# An antibody Fv against a helix and loop of a glyoxalase-family protein

## The starting design and how it sits

The target is a glyoxalase/bleomycin resistance protein/dihydroxybiphenyl dioxygenase from Gigasporaceae, and the sequence shown may be only one domain of it. The binder is an antibody Fv, made of a heavy variable domain (VH) and a light variable domain (VL). Residues are numbered sequentially along each chain, not by an antibody numbering scheme.

Target sequence: MSQQPALGSIHHFYISVSDYEKSVEFYDSFLPKLGQFGINRAKEEYKDIKHIKYAVGYHHLAWNATSKEEVDKFYEFLVDKNYKILDAPKDYNYAPVYYAVFWEDPDGIKLELCYAPFPYESENKQE

Starting design, VH and VL: VH: EVQLQQSGPELVKPGASVKISCKASGYSQVPENMNWVKQSHGKNLEWIGLINLENGETRYNQKFKGKATLTVDKSSRTAYMELLSLTSEDSAVYYCARSTTVRPVFSVWGAGTTVTVSS VL: DIQMTQTTSSLSASLGDRVTISCRASQDIGTRLHWYQQKPDGTVNLLIFYADLLKSGVPSRFSGSGSGTDYSLTISNLEQEDIATYFCQQSKSLPATFGGGTKLEIK

The two are predicted to dock like this:
């Protein structure tokens, strides 16, 4: 029996935000618990630097959905909250079944909720 | 916030037609459908159909095909419903209601338009 | 068409009460069940969408639950402005269909 060194699951990760109170309110509205996701105020010397979508750094954050209905339900929640929606729910050809909605956080970080029940290949292209 | 303004009450004769309106105001970041819902006195609410405010595409409850015609003035975001060949069964309050998908959740409602068909 | 049934057509309760209004679908509609309040003046507002999501601006004393064919709207700590008729509506399939309504009165 050999055991390779391996990392466990992700314990947590953090984002830096420009308006801490606004971002906490935003994420609390749809995250059921604080769990693995954390929010820190950007350091003073960087407070005026904005997130640049698709630049080096975070491309986007994605959560799993358990059904297409859950994605549709979440979309209606986004509309009700008047959050900035990037793409309404639709099917994507990234995998045999891939159904997703995209929105933005207060700093313009791209977010996703996807239903993709088939295994995701590491060589999948991203657009 | 989106608000809906409906035209005023209508008193009409049997056999005539009537056209009522619903104007959407306020910003919407997503495409909208305007739905029409009939409420007969003492009866359940009945969905009549919807029209897409950007492209004019319609879907009708089969029960109301031939009775109701939905149109839109895209520039003013005003939806219209014309009711044809009126009978006393058409006397009701007609609501417009906004949804953002074709499987509607009626997120915003107009105040209703009373249509009375004189016997 | 999917039939929606609210078996209680009217009910009376006292201020501060907790009331529950039931809705049943003729087939499984998942969570595609929505609740509306129609005030005596005819004003209609969305309260709950997708069975349990509270519409922005609606007081937290309103809540919804259910799945499959059986759904409930609960009003805790009943207030005078809650005098209204409450309707359920399914969006699983077209045509969208409504329950017959439950009229709530306060003693």

No laboratory measurement enters this account: the structures and the binding outcomes alike are computed predictions.

In the starting model, the Fv sits on helical target residues between Glu69 and Lys81 and on the loop that follows, chiefly Tyr83 and Ile85. The surface is mixed. Acidic side chains (Glu69, Asp72, Glu76, Asp80) alternate with lysines and with the aromatic rings of Tyr75 and Phe77.

VL covers much of the helical part. In CDR-L1, Thr31 hydrogen-bonds to target Glu69 through both backbone and side chain, and Arg32 forms a salt bridge with Asp72. In CDR-L2, Tyr50 lies against Lys73 and Glu76, Asp52 pairs with Lys73, Leu53 touches Lys73, Lys55 pairs with Asp80, and Ser56 hydrogen-bonds to Asp80. Framework residue Phe49 rests against Glu76, Phe77 and Asp80.

VH adds Gln29 in CDR-H1, whose side chain hydrogen-bonds to the backbone of Tyr83 and Ile85. In CDR-H3, Thr100 hydrogen-bonds to Glu76 and Thr101 touches Tyr75.

Each trial below makes one change to the reference, the best-predicted design so far. A variant replaces the reference only if it is predicted to bind better.

## Trial 1: VL Leu33Val

The VL Leu33Val variant is predicted to bind the target about as well as the reference, which stays in place. Leu33 is in CDR-L1 but has no lasting contact with the target, and neither does Val33. Exchanging one hydrophobic side chain for a slightly smaller one, away from the target, probably alters little that matters to binding.

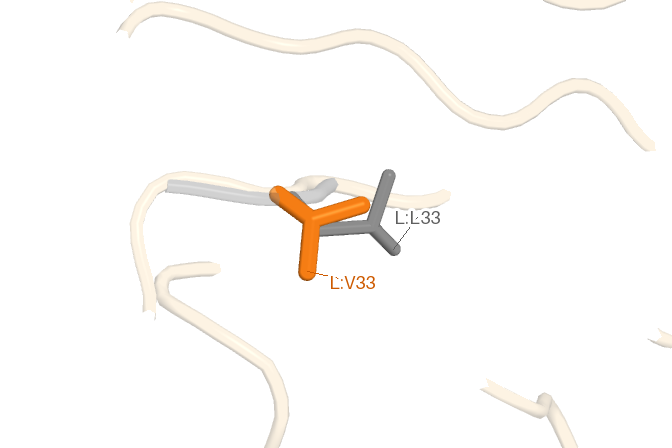
Close-up of VL Leu33Val, with the old side chain gray and the new one orange; no target residue, which would be blue, is close enough to be drawn. Dashes in these pictures mark polar contacts in a single prediction; the text goes by what most predictions agree on, which may be fewer bonds.

## Trial 2: VL Lys55Asn

If we introduce VL Lys55Asn, what we will see, by prediction, is much looser binding, and the reference is kept. Lys55, in CDR-L2, forms a salt bridge with target Asp80. With asparagine there, the model no longer gives a dependable placement of the complex, so the new contacts cannot be read. A likely reason is charge: asparagine is neutral and cannot replace lysine's ionic attraction to the aspartate.

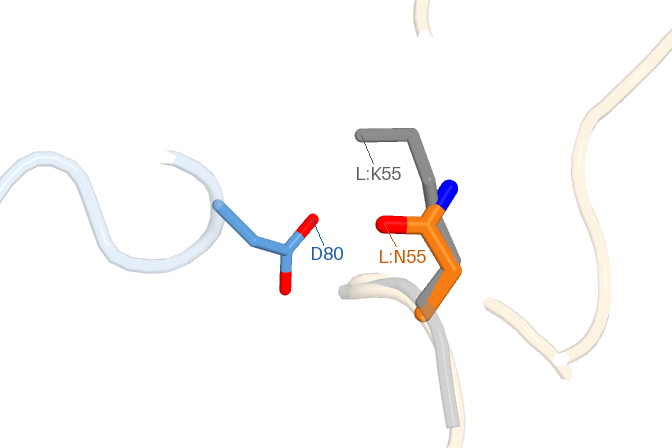
Close-up of VL Lys55Asn near target Asp80, with the variant laid onto the earlier design's pose.

## Trial 3: VL Ser56Lys

The model suggests that VL Ser56Lys leaves affinity for the target far lower than before, so the reference does not change. Ser56, next along CDR-L2, hydrogen-bonds to Asp80 through both its backbone and its side chain. The lysine variant yields no trustworthy pose. Although a positive charge might seem welcome beside Asp80, lysine is much bulkier than serine, and the site may not accommodate that size.

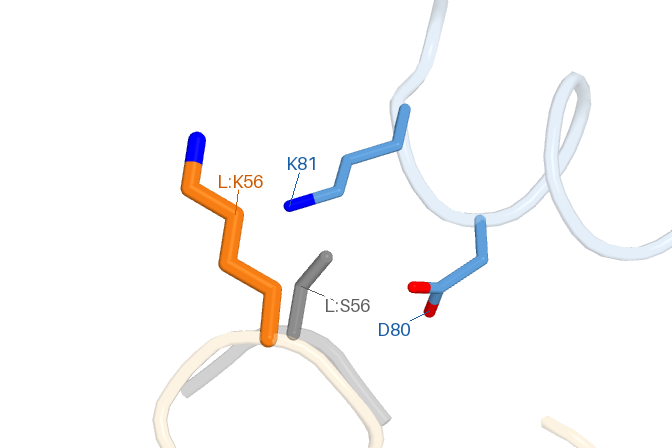
Close-up of VL Ser56Lys near target Asp80 and Lys81, with the variant laid onto the earlier design's pose.

## Trial 4: VH Val105Tyr

Binder with VH Val105Tyr: a weaker predicted hit than the reference, which is retained. Val105, in CDR-H3, only grazes target Glu76. Tyr105 has no stable contact with the target, and the whole binder is modelled in a different pose. The much larger aromatic side chain may disfavor the original arrangement, but with the pose itself altered, the contacts at this one position cannot settle the cause.

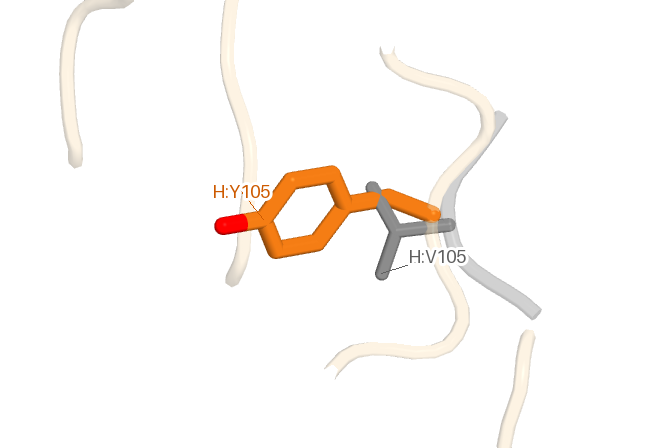
Close-up of VH Val105Tyr, with the old binder laid onto the new pose; no target residue is close enough to be drawn.

## Trial 5: VH Thr101Leu

Predicted affinity class for VH Thr101Leu: severely compromised. The reference stands. Thr101, in CDR-H3, lies against the ring of target Tyr75. Leucine is more hydrophobic and might be expected to favor an aromatic neighbor, yet the model finds no reliable pose for it. Leucine is also larger and lacks threonine's hydroxyl, and either difference could be at fault.

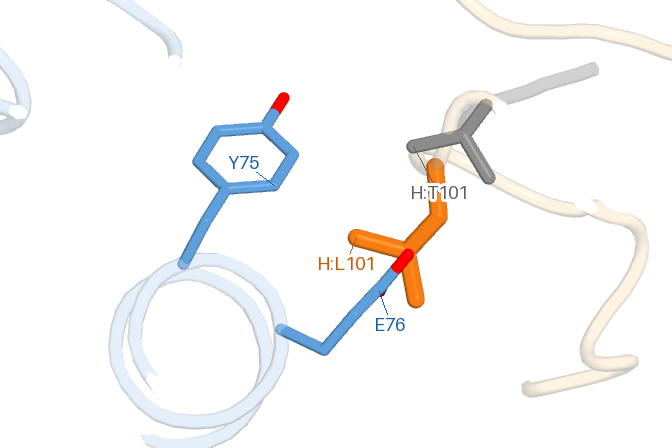
Close-up of VH Thr101Leu near target Tyr75 and Glu76, with the variant laid onto the earlier design's pose.

## Trial 6: VL Gly30Asp

Checked VL Gly30Asp in silico; it looks like a binder downgrade, and the reference remains. Gly30, in CDR-L1, has only a marginal contact with target Glu69. Asp30 brings a second negative charge close to that glutamate, and the neighboring Thr31 loses both of its hydrogen bonds to Glu69. Repulsion between like charges is the probable reason.

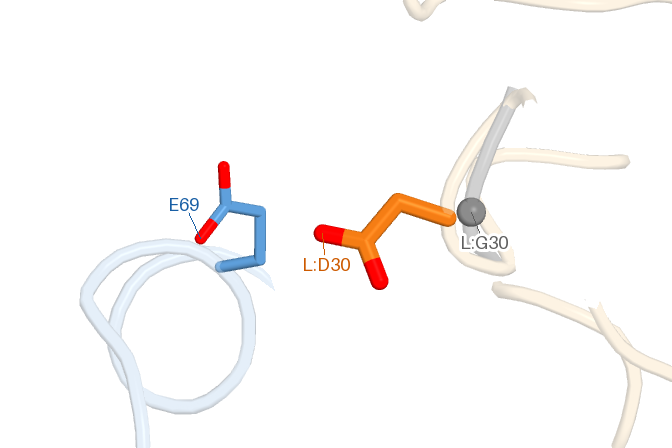
Close-up of VL Gly30Asp near target Glu69.

## Trial 7: VL Leu54Val

The VL Leu54Val variant is predicted to bind the target better, and it becomes the new reference. Residue 54, in CDR-L2, sits at the margin of the interface: leucine has a slight contact with target Asp80, and so does valine. The contacts therefore do not explain the gain. An indirect effect through the shape of the loop is possible, but nothing here demonstrates it.

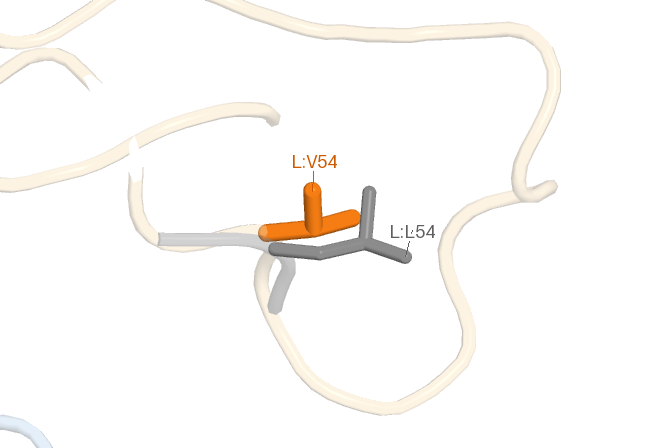
Close-up of VL Leu54Val; no target residue is close enough to be drawn.

## Trial 8: VH Gln29Ile

If we introduce VH Gln29Ile, the prediction is far looser binding, and the reference, now carrying VL Val54, is unchanged. The side chain of Gln29 in CDR-H1 hydrogen-bonds to the backbone of target Tyr83 and Ile85 and also lies against Ile85. With isoleucine, the modelled complex loses its definition. One inference is that a purely hydrophobic side chain is poorly suited to this partly polar loop, even with Ile85 close by.

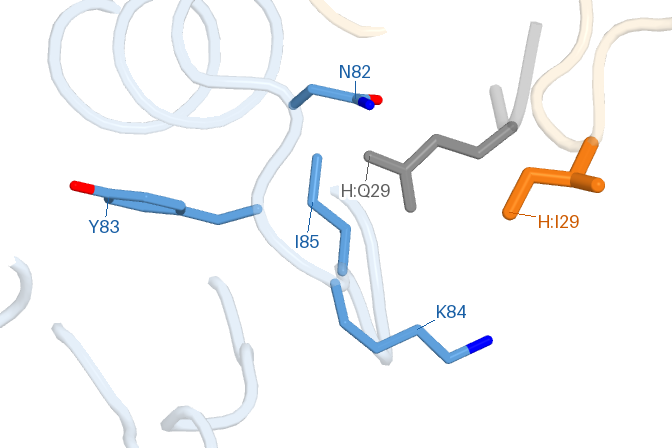
Close-up of VH Gln29Ile near target Asn82, Tyr83, Lys84 and Ile85, with the variant laid onto the earlier design's pose.

## Trial 9: VL Arg32Asn

The model suggests that VL Arg32Asn leaves affinity for the target higher than before, so this variant becomes the reference. In the preceding reference, Arg32 of CDR-L1 lies against target Glu69 and forms a salt bridge with it. Asn32 replaces that ionic contact with a hydrogen bond to the same glutamate, and VL Leu53 gains contact with Phe77. The smaller, neutral side chain may satisfy Glu69 while leaving its neighbors better placed.

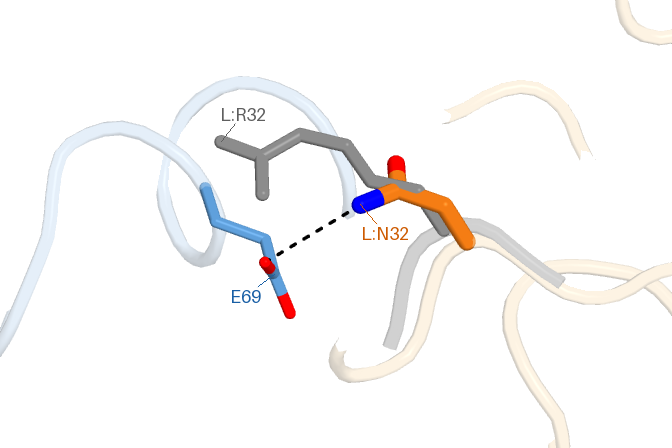
Close-up of VL Arg32Asn near target Glu69.

## Trial 10: VL Thr31Lys

Binder with VL Thr31Lys: a far weaker predicted hit than the reference, which is kept. Thr31 hydrogen-bonds to target Glu69 through its backbone and its side chain. Lys31 holds no lasting contact with the target, although VL Lys92 newly forms a salt bridge with Glu69. That compensation appears insufficient, perhaps because the long, charged lysine cannot take the place of a small hydroxyl side chain here.

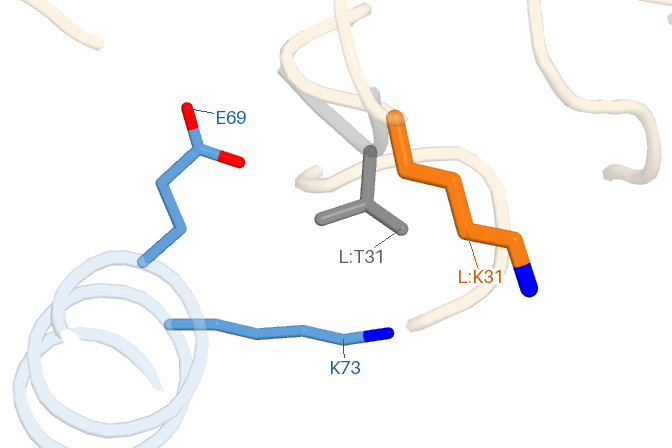
Close-up of VL Thr31Lys near target Glu69 and Lys73.

## Trial 11: VL Leu53Gly

Predicted affinity class for VL Leu53Gly: severely compromised. The reference does not move. Leu53, in CDR-L2, lies against target Lys73 and Phe77. Glycine has no side chain with which to make those contacts, and the model cannot place the variant with any assurance. The loss of hydrophobic surface is the simplest explanation, though glycine's added backbone flexibility might also contribute.

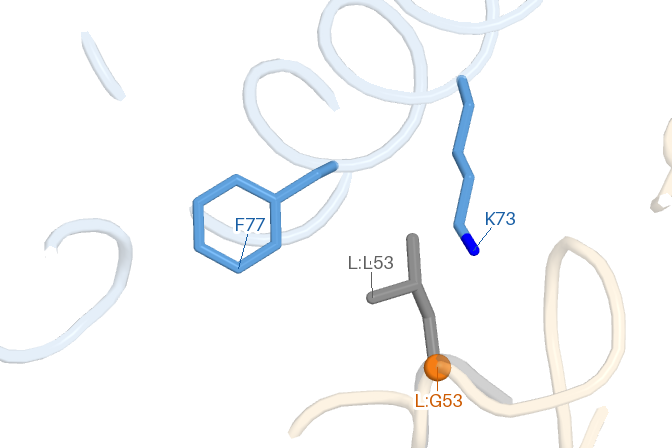
Close-up of VL Leu53Gly near target Lys73 and Phe77, with the variant laid onto the earlier design's pose.

## Trial 12: VH Thr100Pro

Checked VH Thr100Pro in silico; it looks like a severe binder downgrade, and the reference is retained. Thr100, in CDR-H3, touches target Tyr75, Glu76 and Val79 and hydrogen-bonds to Glu76. Pro100 keeps only the contact with Glu76. Elsewhere, VH Val102 loses Asp72, and VL Thr31 loses both hydrogen bonds to Glu69. Proline has no hydroxyl and is conformationally rigid, which may account for both the local and the wider losses.

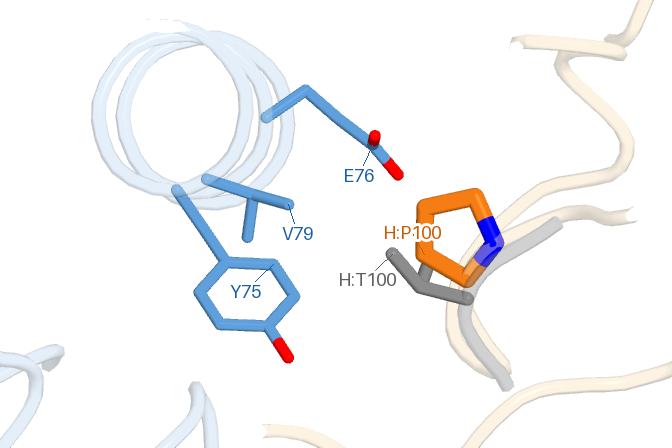
Close-up of VH Thr100Pro near target Tyr75, Glu76 and Val79.

## Trial 13: VH Arg98Lys

The VH Arg98Lys variant is predicted to bind the target about as well as the reference, which stays as it is. Arg98, at the start of CDR-H3, has only a slight contact with target Val79, and Lys98 has no steady one. The change keeps the positive charge and gives up very little at the interface, which fits the flat result.

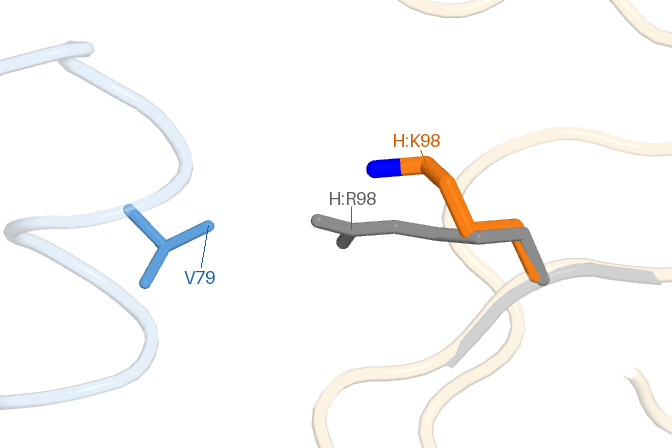
Close-up of VH Arg98Lys near target Val79.

## Trial 14: VH Arg103Ser

If we introduce VH Arg103Ser, what we will see, by prediction, is tighter binding, and the variant becomes the reference. Arg103, in CDR-H3, forms a salt bridge with target Asp72. Ser103 gives that up and lies against Glu76 instead, while VL Leu53 loses its contact with Phe77. On a simple tally the interface seems poorer, so the contacts do not explain the improvement. The result does suggest that this salt bridge is dispensable.

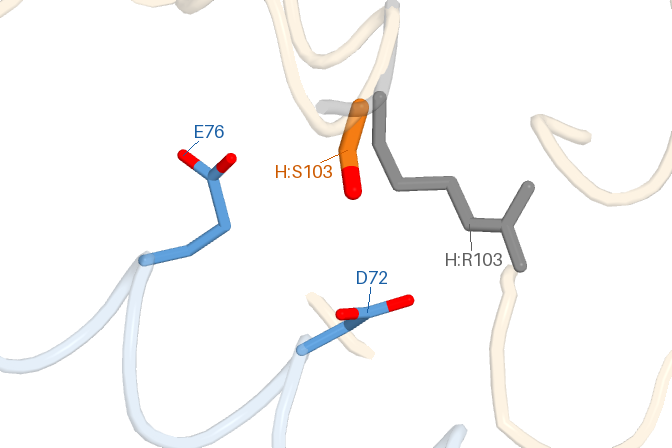
Close-up of VH Arg103Ser near target Asp72 and Glu76.

## Trial 15: VL Tyr50Gln

The model suggests that VL Tyr50Gln leaves affinity for the target far lower than before, and the reference is kept. Tyr50, in CDR-L2, lies against target Lys73 and Glu76, and its backbone hydrogen-bonds to Lys73. No dependable pose emerges with glutamine. Glutamine is polar but lacks the broad aromatic ring, and losing that surface is the likely problem.

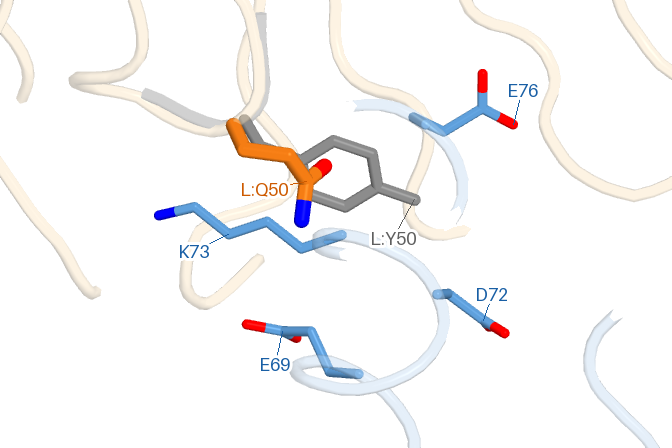
Close-up of VL Tyr50Gln near target Glu69, Asp72, Lys73 and Glu76, with the variant laid onto the earlier design's pose.

## Trial 16: VH Gln29Ser

Binder with VH Gln29Ser: a predicted hit comparable to the reference, which remains. Ser29 gives up the side-chain hydrogen bonds to the backbone of target Tyr83 and Ile85, keeping only a faint contact with Asn82, and VH Val30 no longer touches Tyr75. Even so, the predicted binding holds. Gln29's hydrogen bonds therefore seem not to be essential, and the failure of isoleucine at this position cannot be put down to their loss alone. Serine, unlike isoleucine, is small and polar, which may be why it is tolerated.

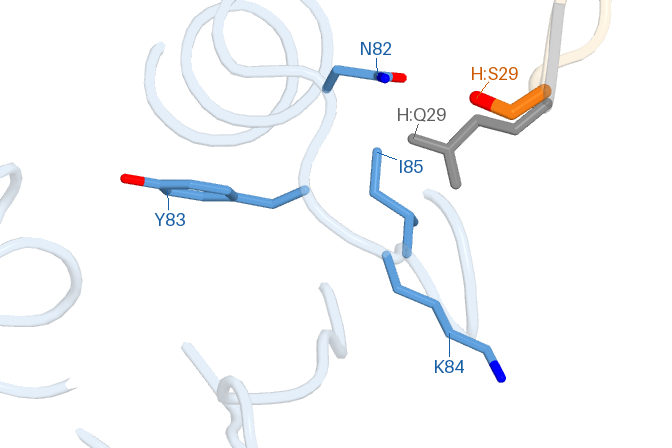
Close-up of VH Gln29Ser near target Asn82, Tyr83, Lys84 and Ile85.

## Trial 17: VL Lys55Arg

Predicted affinity class for VL Lys55Arg: unaltered. The reference stays. Arg55 forms the same kind of salt bridge with target Asp80 as Lys55 does. Set beside the failure of asparagine, this suggests that position 55 needs a positive charge and that either basic residue can supply it.

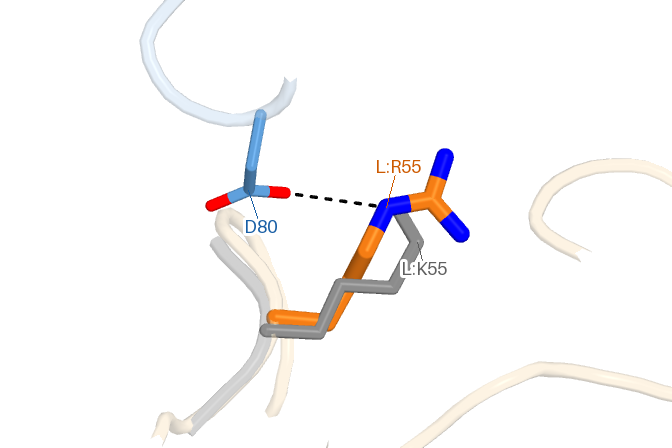
Close-up of VL Lys55Arg near target Asp80.

## The final design

The best design is the reference set in trial 14. It carries three changes from the start, VL Leu54Val, VL Arg32Asn and VH Arg103Ser, and is predicted to bind far better than the starting design.

Final design, VH and VL: VH: EVQLQQSGPELVKPGASVKISCKASGYSQVPENMNWVKQSHGKNLEWIGLINLENGETRYNQKFKGKATLTVDKSSRTAYMELLSLTSEDSAVYYCARSTTVSPVFSVWGAGTTVTVSS VL: DIQMTQTTSSLSASLGDRVTISCRASQDIGTNLHWYQQKPDGTVNLLIFYADLVKSGVPSRFSGSGSGTDYSLTISNLEQEDIATYFCQQSKSLPATFGGGTKLEIK

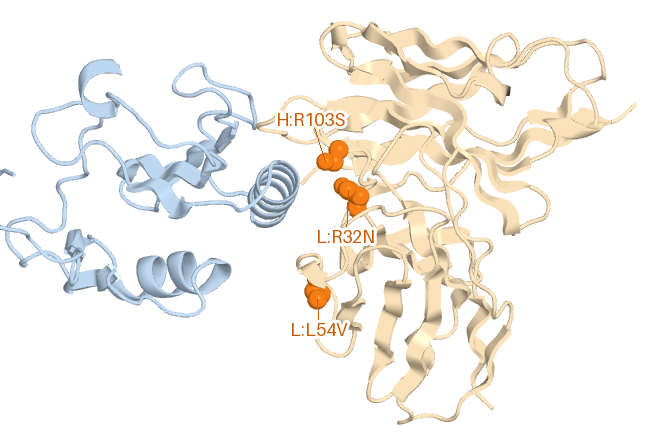
The whole final complex, with the target pale blue, the binder pale orange, and the side chains that differ from the start shown as orange spheres.

## What this target wants from a binder

The predictions favor a VL that fits closely along the helical residues from Glu69 to Asp80. Position 55 should be basic, to pair with target Asp80; lysine and arginine serve equally, and neutral asparagine does not. Beside it, position 56 favors small serine over lysine. Tyr50 appears to need its aromatic ring against Lys73 and Glu76, and Leu53 its hydrophobic side chain. Asp52 keeps a salt bridge with Lys73 in the final model, but no trial tests it.

Around target Glu69, the lesson is restraint. Small, neutral, polar residues do best: threonine at VL position 31 and asparagine at 32. An aspartate at position 30 places like charges together, while lysine at 31 shows that adding positive charge near an acidic residue is no guarantee of stronger predicted binding.

In VH, CDR-H3 favors threonine at positions 100 and 101; proline at the first and leucine at the second are both predicted to be very costly. Serine is preferred to arginine at 103, though the contacts do not say why, and tyrosine at 105 is best avoided. Position 29 of CDR-H1 accepts glutamine or serine but not isoleucine.

Positions with little or no contact are harder to read. VL Leu33Val and VH Arg98Lys are predicted to be neutral, yet VL Leu54Val is predicted to help. The broader lesson is to preserve the few contacts that seem indispensable, to match charge and size at each position, and not to assume that more salt bridges mean better predicted binding.